# Reshaping an antibody Fv against a Xanthocytophaga response regulator

The binder covers a patch of this Xanthocytophaga response regulator formed by a helix of acidic and hydrophobic residues, part of another helix, and nearby loops. All structures and outcomes here are model predictions, plausible but never measured.

Target: MSSENPFFILVAEDDPDDQDILQILLDTHFPQWHYHIVNNGQLLIDYLSNKTPQPFPVSLVLIDINMPVKDGIETLKSLRTMIEYKYLPVVAFSTSGNKWMEDTFMKAGGNAYLQKPDKLEQMVYVLSQLPELIKKTGNK

Starting Fv: VH: EVQLEESGPELVKPGASVKISCKASGYTYTGRMMNWLRQKPGQGLEWIGWVATRYTLYNEKFKDKATLTADTSSSIVYMHLSSLTSDDNAVYFCTRRSRRRYKVYWGEGTLLTVSS VL: DILMTQTPLSLPVSLGDQASISCRSSQSLQKNGIYTYFEWYLQKPGQSPTLLIYKVSNRFSGVPDRFSGSGSGTDFTLKISRVEAEDLGVYYCFQGWDLRRTFGAGTKLEVK

This is the structural model for those sequences.
């Protein structure tokens, strides 16, 4: 029936607690969305580079800046060298509001920089804003 | 093998406060999320809340009774119970899940007795 | 909050009988058909609860095959094909669908 692909978020998050919280909230409040969570930036690159068919095209990457192995800015730079993902929306989801890090992320080709909320009840609202960020990236 | 070690039994007077600890050891999972439950004598399990690195969540019934904290430098979590009455007499358990919540570890329980 | 309603609250049996325990949630626990955060626990006298069944129907390691779980959506059932003395105790259903955790009130399985 639907001719449109579902909203599909690829998430890089290394904290197991934050992974569990995101999974539960996405399952509970956004059951129509698809998501996949990987532990670091290298695993995110590996996922996107895999020849195995994905169930749907990835709509948006949500990435924690501070990760082991390959951090969020390194990951973004890698994505921007891949022709298939040159325009893929990439949104930072960080515990800190460091202005320098935000500017560096945006300058490297990031699309938005979101701070993880202080209160858990705000997380659903923050997640609800992600589809609008695709529209703002100028994808014509 | 994961082990959850709770602090020992507590005997306190009405109106007092108590702080119960739960230390995880033998643990390969690095998450800090810990649930707290209580069980009154002869009754079922009540979920009090959970605490993780950045967030806590409480059963509304316990919002003014319990405060959950975690030591960011160790595998120890704490539950502070305030304004104790005999209604708080129970065994208090900490529990933790492993690998997508399929394996659940339980502390041995902390007996709290509020004496008149 | 998601309410978990267990029936019966007390289930007297003769050893060797089949036993059946029901649990109903106040809303669906099914998520995209992939994962259902529904579990069964057994608490024997003087012990901490132990996991019996996870994801509705999967027996935890070491749980005898006389235990089976089934259900979907809001209606879940635990069956014991032949009750043995070691099976006596209180059974709890549990949901972890929401960030909030809910247990049923318990079903005491005891000898007639």
């Amino acid at each position: 029936m639907s001719s449109e692909n579902p909203f599909f978020i690829l998430v890089a998050e290394d904290d197991p607690d934050d992974q569990d919280i995101l999974q539960i909230l996405l399952d509970t409040h956004f059951p129509q969305w698809h998501y996949h969570i990987v532990n670091n930036g290298q695993l995110l690159i590996d996922y996107l580079s895999n020849k195995t068919p994905q169930p749907f095209p990835v709509s948006l990457v949500l990435i924690d800046i501070n990760m082991p192995v390959k951090d969020g800015i390194e990951t973004l730079k890698s994505l921007r060298t891949m022709i298939e993902y040159k325009y893929l929306p990439v949104v930072a989801f960080s515990t800190s509001g460091n202005k320098w890090m935000e500017d560096t992320f945006m300058k490297a080709g990031g699309n938005a920089y979101l701070q993880k909320p202080d209160k858990l009840e705000q997380m659903v609202y923050v997640l609800s804003q992600l589809p609008e960020l695709i529209k703002k990236t100028g994808n014509k | 093998e994961v082990q959850l070690e709770e602090s020992g039994p507590e005997l306190v007077k009405p109106g007092a406060s108590v702080k119960i600890s739960c230390k995880a050891s033998g643990y390969t999972y690095t998450g800090r999320m810990m649930n707290w439950l209580r069980q009154k004598p002869g009754q079922g399990l009540e979920w009090i809340g959970w605490v993780a690195t950045r967030y806590t969540l409480y059963n509304e019934k316990f919002k003014d009774k319990a405060t959950l904290t975690a030591d960011t430098s160790s595998s120890i979590v704490y539950m502070h119970l305030s304004s104790l009455t005999s209604d708080d007499n129970a065994v208090y358990f900490c529990t933790r899940r492993s690998r997508r919540r399929y394996k659940v570890y339980w502390g041995e329980g902390t007996l709290l007795t509020v004496s008149s | 909050d998601i309410l978990m309603t267990q029936t019966p609250l007390s289930l007297p049996v003769s050893l060797g009988d089949q036993a059946s325990i029901s649990c109903r949630s106040s809303q669906s626990l099914q998520k995209n058909g992939i994962y259902t955060y529904f579990e069964w626990y057994l608490q024997k006298p003087g012990q901490s609860p132990t996991l019996l069944i996870y994801k509705v129907s999967n027996r935890f390691s070491g749980v005898p095959d006389r235990f089976s779980g089934s259900g979907s959506g809001t209606d879940f059932t635990l069956k014991i094909s032949r009750v043995e003395a070691e099976d006596l105790g209180v059974y709890y259903c549990f949901q972890g669908w929401d960030l909030r955790r809910t247990f049923g009130a318990g079903t005491k399985l005891e000898v007639k």

HC and LC mark the binder's heavy and light chains, each numbered sequentially. Each variant is built on and compared with the current lead, initially the starting Fv.

## HC T30V/R54E/R101T

Problem: Is predicted binding enhanced by HC T30V/R54E/R101T?

Solution: No, greatly diminished, with no reliable pose. In the lead, HC R54 in CDR-H2 rests against target T95 and K116, while HC T30 only grazes target P16 and HC R101 has no steady partner. Reversing HC R54's charge is the likeliest cause.

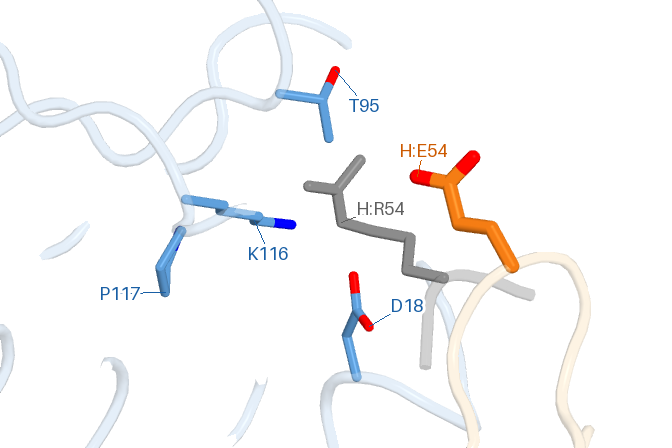
HC R54E on the lead's pose near target T95 and K116, with the old side chain gray, the new orange and the target blue. Dashes in these pictures mark polar contacts in a single prediction; some don't hold up in repeat predictions, and the text doesn't count them.

## HC Y102G and LC Y35N

Problem: What does HC Y102G with LC Y35N do to predicted affinity?

Solution: Raises it, making this the current lead. Neither position, in CDR-H3 and CDR-L1 respectively, touches the target steadily before or after. LC K31 gains a salt bridge to target D27, so the benefit may be indirect.

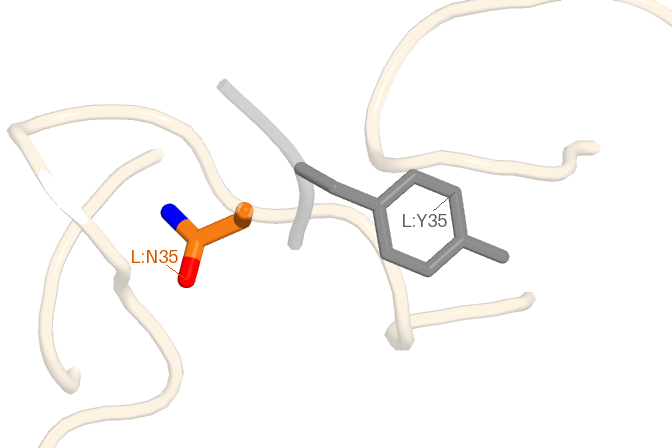
LC Y35N, with no target residue close enough to draw.

## HC T53Y and LC K31F

Problem: For predicted binding, is HC T53Y with LC K31F an upgrade or a downgrade?

Solution: Neither; a sideways move, so the lead stays. LC F31 gives up the salt bridge to target D27 but packs against D27 and T28, and LC N35 gains a hydrogen bond to D27. These may compensate. HC 53 remains peripheral.

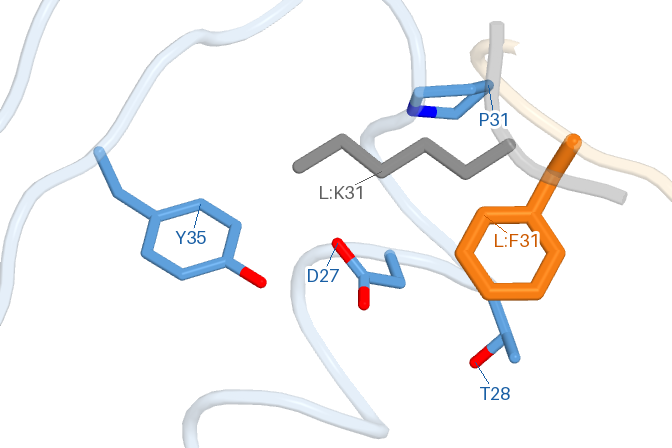
LC K31F beside target D27, T28 and P31.

## HC M33K/R99I

Problem: Is the modelled binding of HC M33K/R99I stronger or weaker?

Solution: Much weaker, in a different pose. HC K33 in CDR-H1 forms salt bridges to target D17 and D20 but lacks methionine's backbone hydrogen bond to D17. HC I99 in CDR-H3 loses arginine's salt bridge to target D20 and packing against Q23. Relocating the positive charge apparently does not replace these contacts.

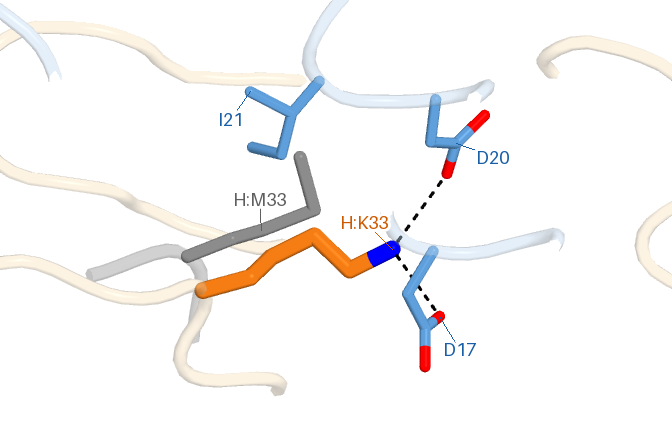
HC M33K beside target D17, D20 and I21.

## HC Y29S/M33R/T56E and LC Y37R

Problem: Does HC Y29S/M33R/T56E with LC Y37R improve modelled complementarity?

Solution: Yes, predicted binding improves, and this becomes the current lead. HC R33 keeps the backbone bond to target D17 and trades packing on I21 for a salt bridge to D20. LC R37 still lies against target I24 and turns a hydrogen bond to D27 into a salt bridge. HC S29 and E56 only brush the target. Matching the acidic helix probably helps, though no swap is isolated.

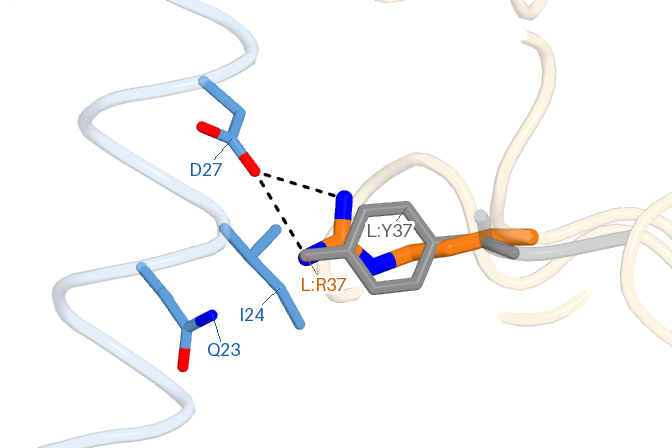
LC Y37R beside target Q23, I24 and D27.

## HC A52R and LC K31T/W97H

Problem: Is predicted binding enhanced by HC A52R with LC K31T/W97H?

Solution: No, sharply diminished. HC R52 replaces alanine's packing on target D17 with salt bridges to D15 and D18, but HC R32 loses its backbone bond to D17, and HC W50 and Y55 leave target I21. LC T31 loses the bridge to target D27, while LC H97 stays on T28, adding a hydrogen bond. The new bonds seem not to repay the disruption.

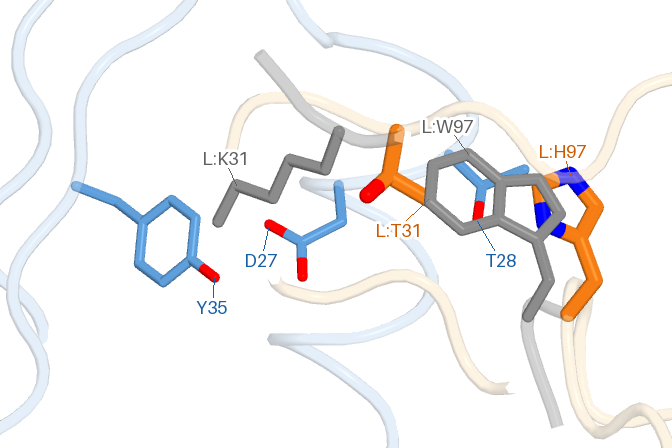
LC K31T/W97H beside target D27 and T28.

## HC R54F/R99Y

Problem: What does HC R54F/R99Y do to predicted affinity?

Solution: Lowers it steeply, leaving no dependable pose. Aromatic rings replace HC R54, which lay against target T95 and K116, and HC R99, which lay against D20. Shedding positive charge probably suits this acidic surface poorly.

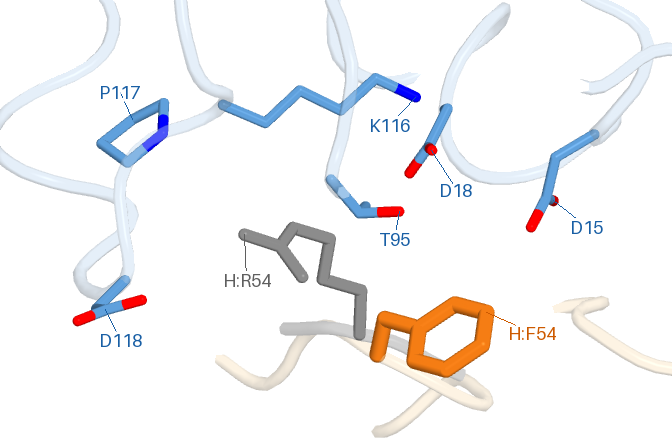
HC R54F on the lead's pose near target D18, T95 and K116.

## HC R54V and LC K31G

Problem: For predicted binding, is HC R54V with LC K31G an upgrade or a downgrade?

Solution: A large downgrade. HC V54 no longer reaches target T95 or K116, and neighbouring HC Y55 loses I21 and K119. LC G31 has no side chain to bridge to target D27. Both replacements appear too short.

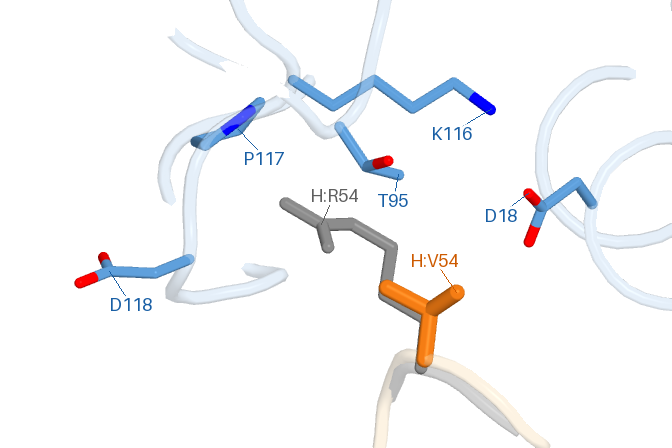
HC R54V near target T95 and K116.

## HC R54Q/L57T and LC R101Y

Problem: Is the modelled binding of HC R54Q/L57T with LC R101Y stronger or weaker?

Solution: Far weaker, without a trustworthy pose. HC L57 and LC R101 only skim the target in the lead, so suspicion falls on HC 54. Glutamine is polar but lacks arginine's reach and charge.

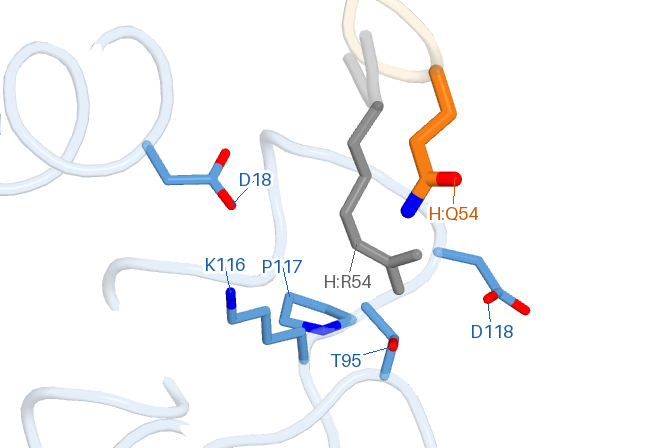
HC R54Q on the lead's pose near target D18, T95 and K116.

## HC S29I/Y55R and LC L99F

Problem: Does HC S29I/Y55R with LC L99F improve modelled complementarity?

Solution: No, predicted binding worsens greatly, and the pose is uncertain. In the lead, HC Y55 packs against target I21, K119, L120 and M123 and hydrogen-bonds to the P117 backbone. LC L99 in CDR-L3 nestles among target I21, I24, L25 and L120. Adding charge or bulk could spoil this hydrophobic patch; HC S29 is marginal.

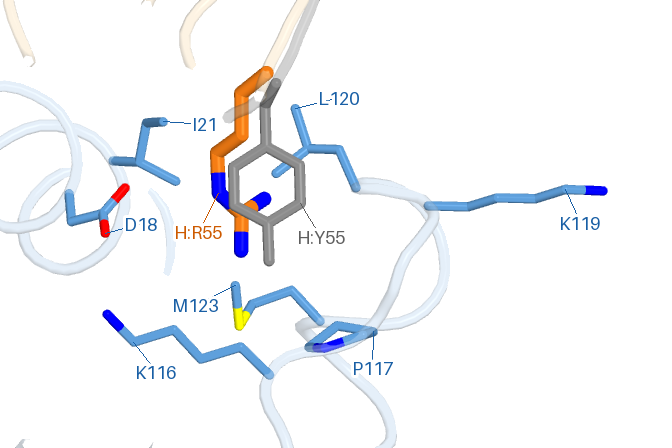
HC Y55R on the lead's pose near target I21, P117, L120 and M123.

## HC R54I/Y55F

Problem: Is predicted binding enhanced by HC R54I/Y55F?

Solution: No, heavily diminished, with no settled pose. HC F55 keeps the ring but lacks the hydroxyl that presumably bonds to target P117. Losing HC R54 against target T95 and K116 could also explain the drop.

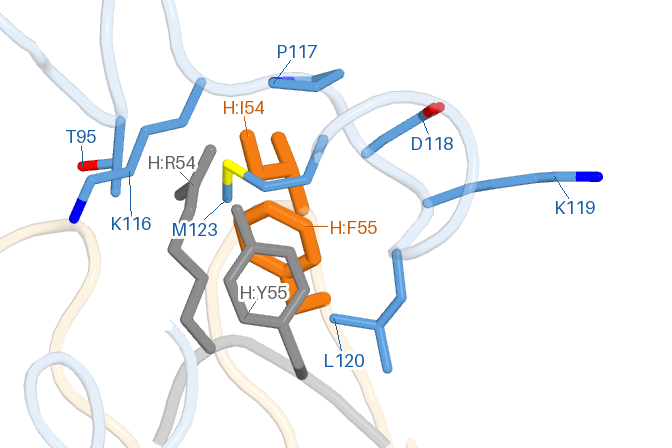
HC R54I/Y55F near target T95, K116, P117 and L120.

## HC E56T and LC K31R/R101F

Problem: What does HC E56T with LC K31R/R101F do to predicted affinity?

Solution: Leaves it about unchanged, and the lead stays. LC R31 moves from target D27 to T28, losing the salt bridge, and HC Y55 leaves target I21. New hydrogen bonds, from HC T53 to target D17 and LC D98 to target H29, may offset this. The other swaps forfeit only glancing contacts.

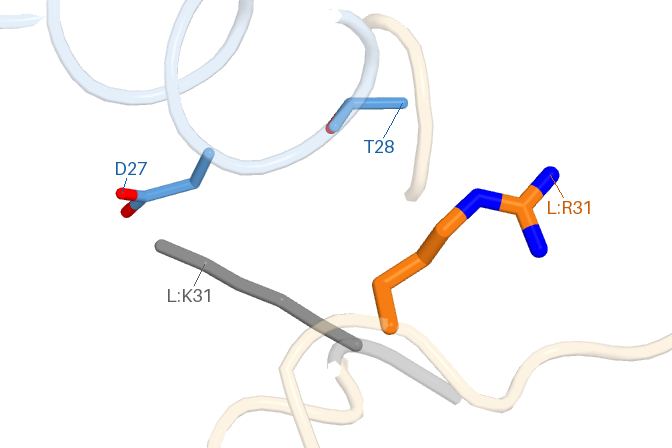
LC K31R beside target D27 and T28.

## HC R32F/S98D and LC D98T

Problem: For predicted binding, is HC R32F/S98D with LC D98T an upgrade or a downgrade?

Solution: An upgrade, and now the current lead. HC F32 keeps the bond to target D17, which uses the binder's backbone. HC 98 still has no steady partner, and LC 98 still grazes target I24 and T28. These contacts do not explain the gain.

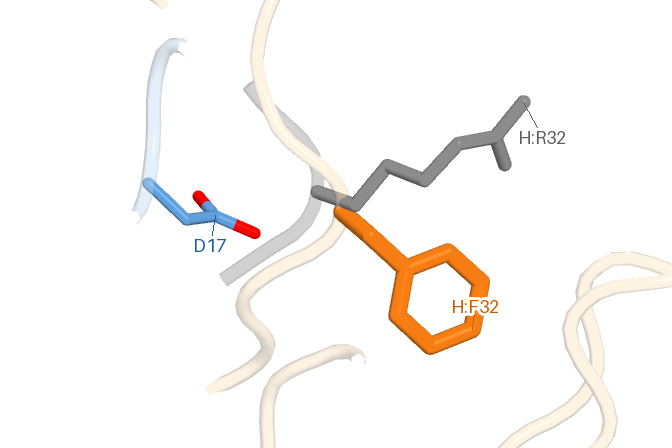
HC R32F beside target D17.

## HC A52F/R54D

Problem: Is the modelled binding of HC A52F/R54D stronger or weaker?

Solution: Much weaker, with no reliable pose. In this lead, HC R54 forms a salt bridge to target D18, despite the like charge of K116 nearby. Aspartate would probably repel D18, and HC F52 may crowd target D17 where alanine fits.

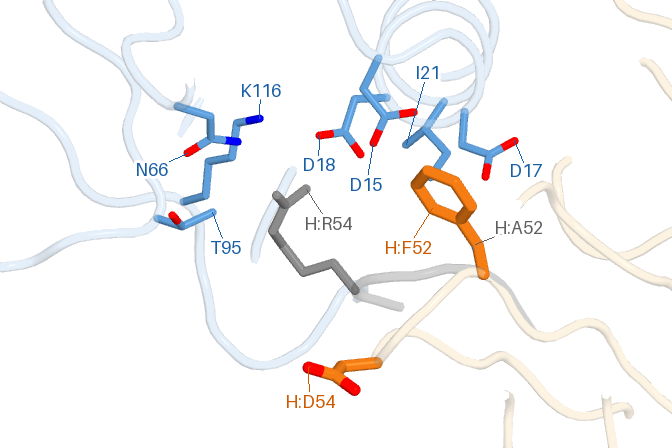
HC A52F/R54D on the lead's pose near target D17, D18 and K116.

## HC R33Y/Y55R and LC K31G

Problem: Does HC R33Y/Y55R with LC K31G improve modelled complementarity?

Solution: No, predicted binding worsens sharply. HC Y33 merely packs where arginine bonded to target D17 and D20. HC R55 bridges to target D18 and bonds to the P117 and D118 backbone, but abandons I21, K119 and M123. LC G31 loses its bonds to target D27 and W33. Together, the losses seem to outweigh the new polar contacts.

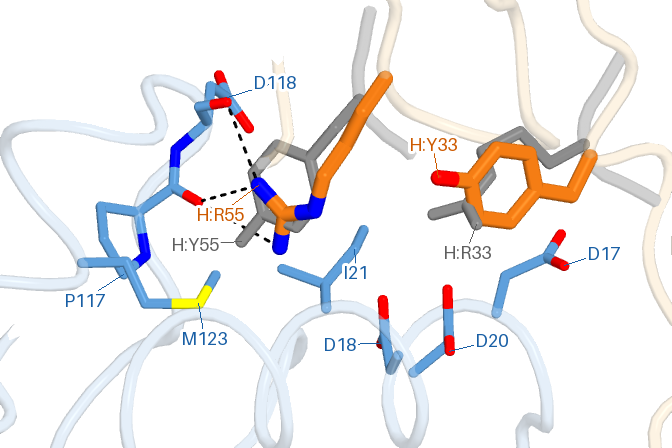
HC R33Y/Y55R near target D17, D18, D20 and P117.

## HC T53Y/R54N and LC L99Y

Problem: Is predicted binding enhanced by HC T53Y/R54N with LC L99Y?

Solution: No, greatly diminished, and no pose is dependable. HC N54 cannot form a salt bridge to target D18, and LC Y99 may be too large for leucine's niche. HC T53Y appeared earlier in a neutral variant, so it is less suspect.

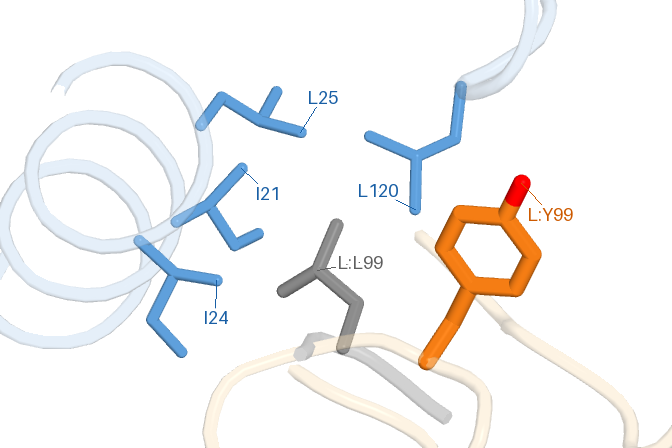
LC L99Y on the lead's pose near target I21, I24, L25 and L120.

## What this target wants

The best design carries HC Y29S/R32F/M33R/T56E/S98D/Y102G and LC Y35N/Y37R/D98T. It has a confidently modelled interface and is predicted to bind far better than the start.

Final Fv: VH: EVQLEESGPELVKPGASVKISCKASGYTSTGFRMNWLRQKPGQGLEWIGWVATRYELYNEKFKDKATLTADTSSSIVYMHLSSLTSDDNAVYFCTRRDRRRGKVYWGEGTLLTVSS VL: DILMTQTPLSLPVSLGDQASISCRSSQSLQKNGINTRFEWYLQKPGQSPTLLIYKVSNRFSGVPDRFSGSGSGTDFTLKISRVEAEDLGVYYCFQGWTLRRTFGAGTKLEVK

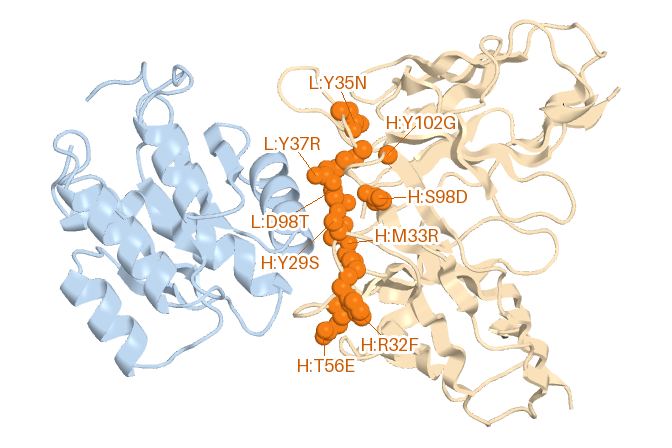
The final complex, target pale blue and binder pale orange, with side chains that differ from the start as orange spheres.

The predictions favor long, positive side chains facing the target's aspartates: HC R54 at D18, HC R33 and R99 and LC R37 at D20, and LC K31 at D27. LC 31 is somewhat flexible, since variants with phenylalanine or arginine hold level, while those with threonine or glycine fall.

They also favor close hydrophobic packing, with HC W50, Y55 and L57 and LC L99 gathered around target I21 and L120, and LC W97 against T28. Target D17 takes backbone hydrogen bonds from HC 32 and 33, beside a small HC A52.

Above all, the predictions argue against replacing HC R54, as every variant that does so fares far worse. They also discourage bulk at HC 52, aromatics at LC 99, and replacing HC Y55 or R99, even when new salt bridges appear. Because swaps always come in groups, each single-position preference remains an inference.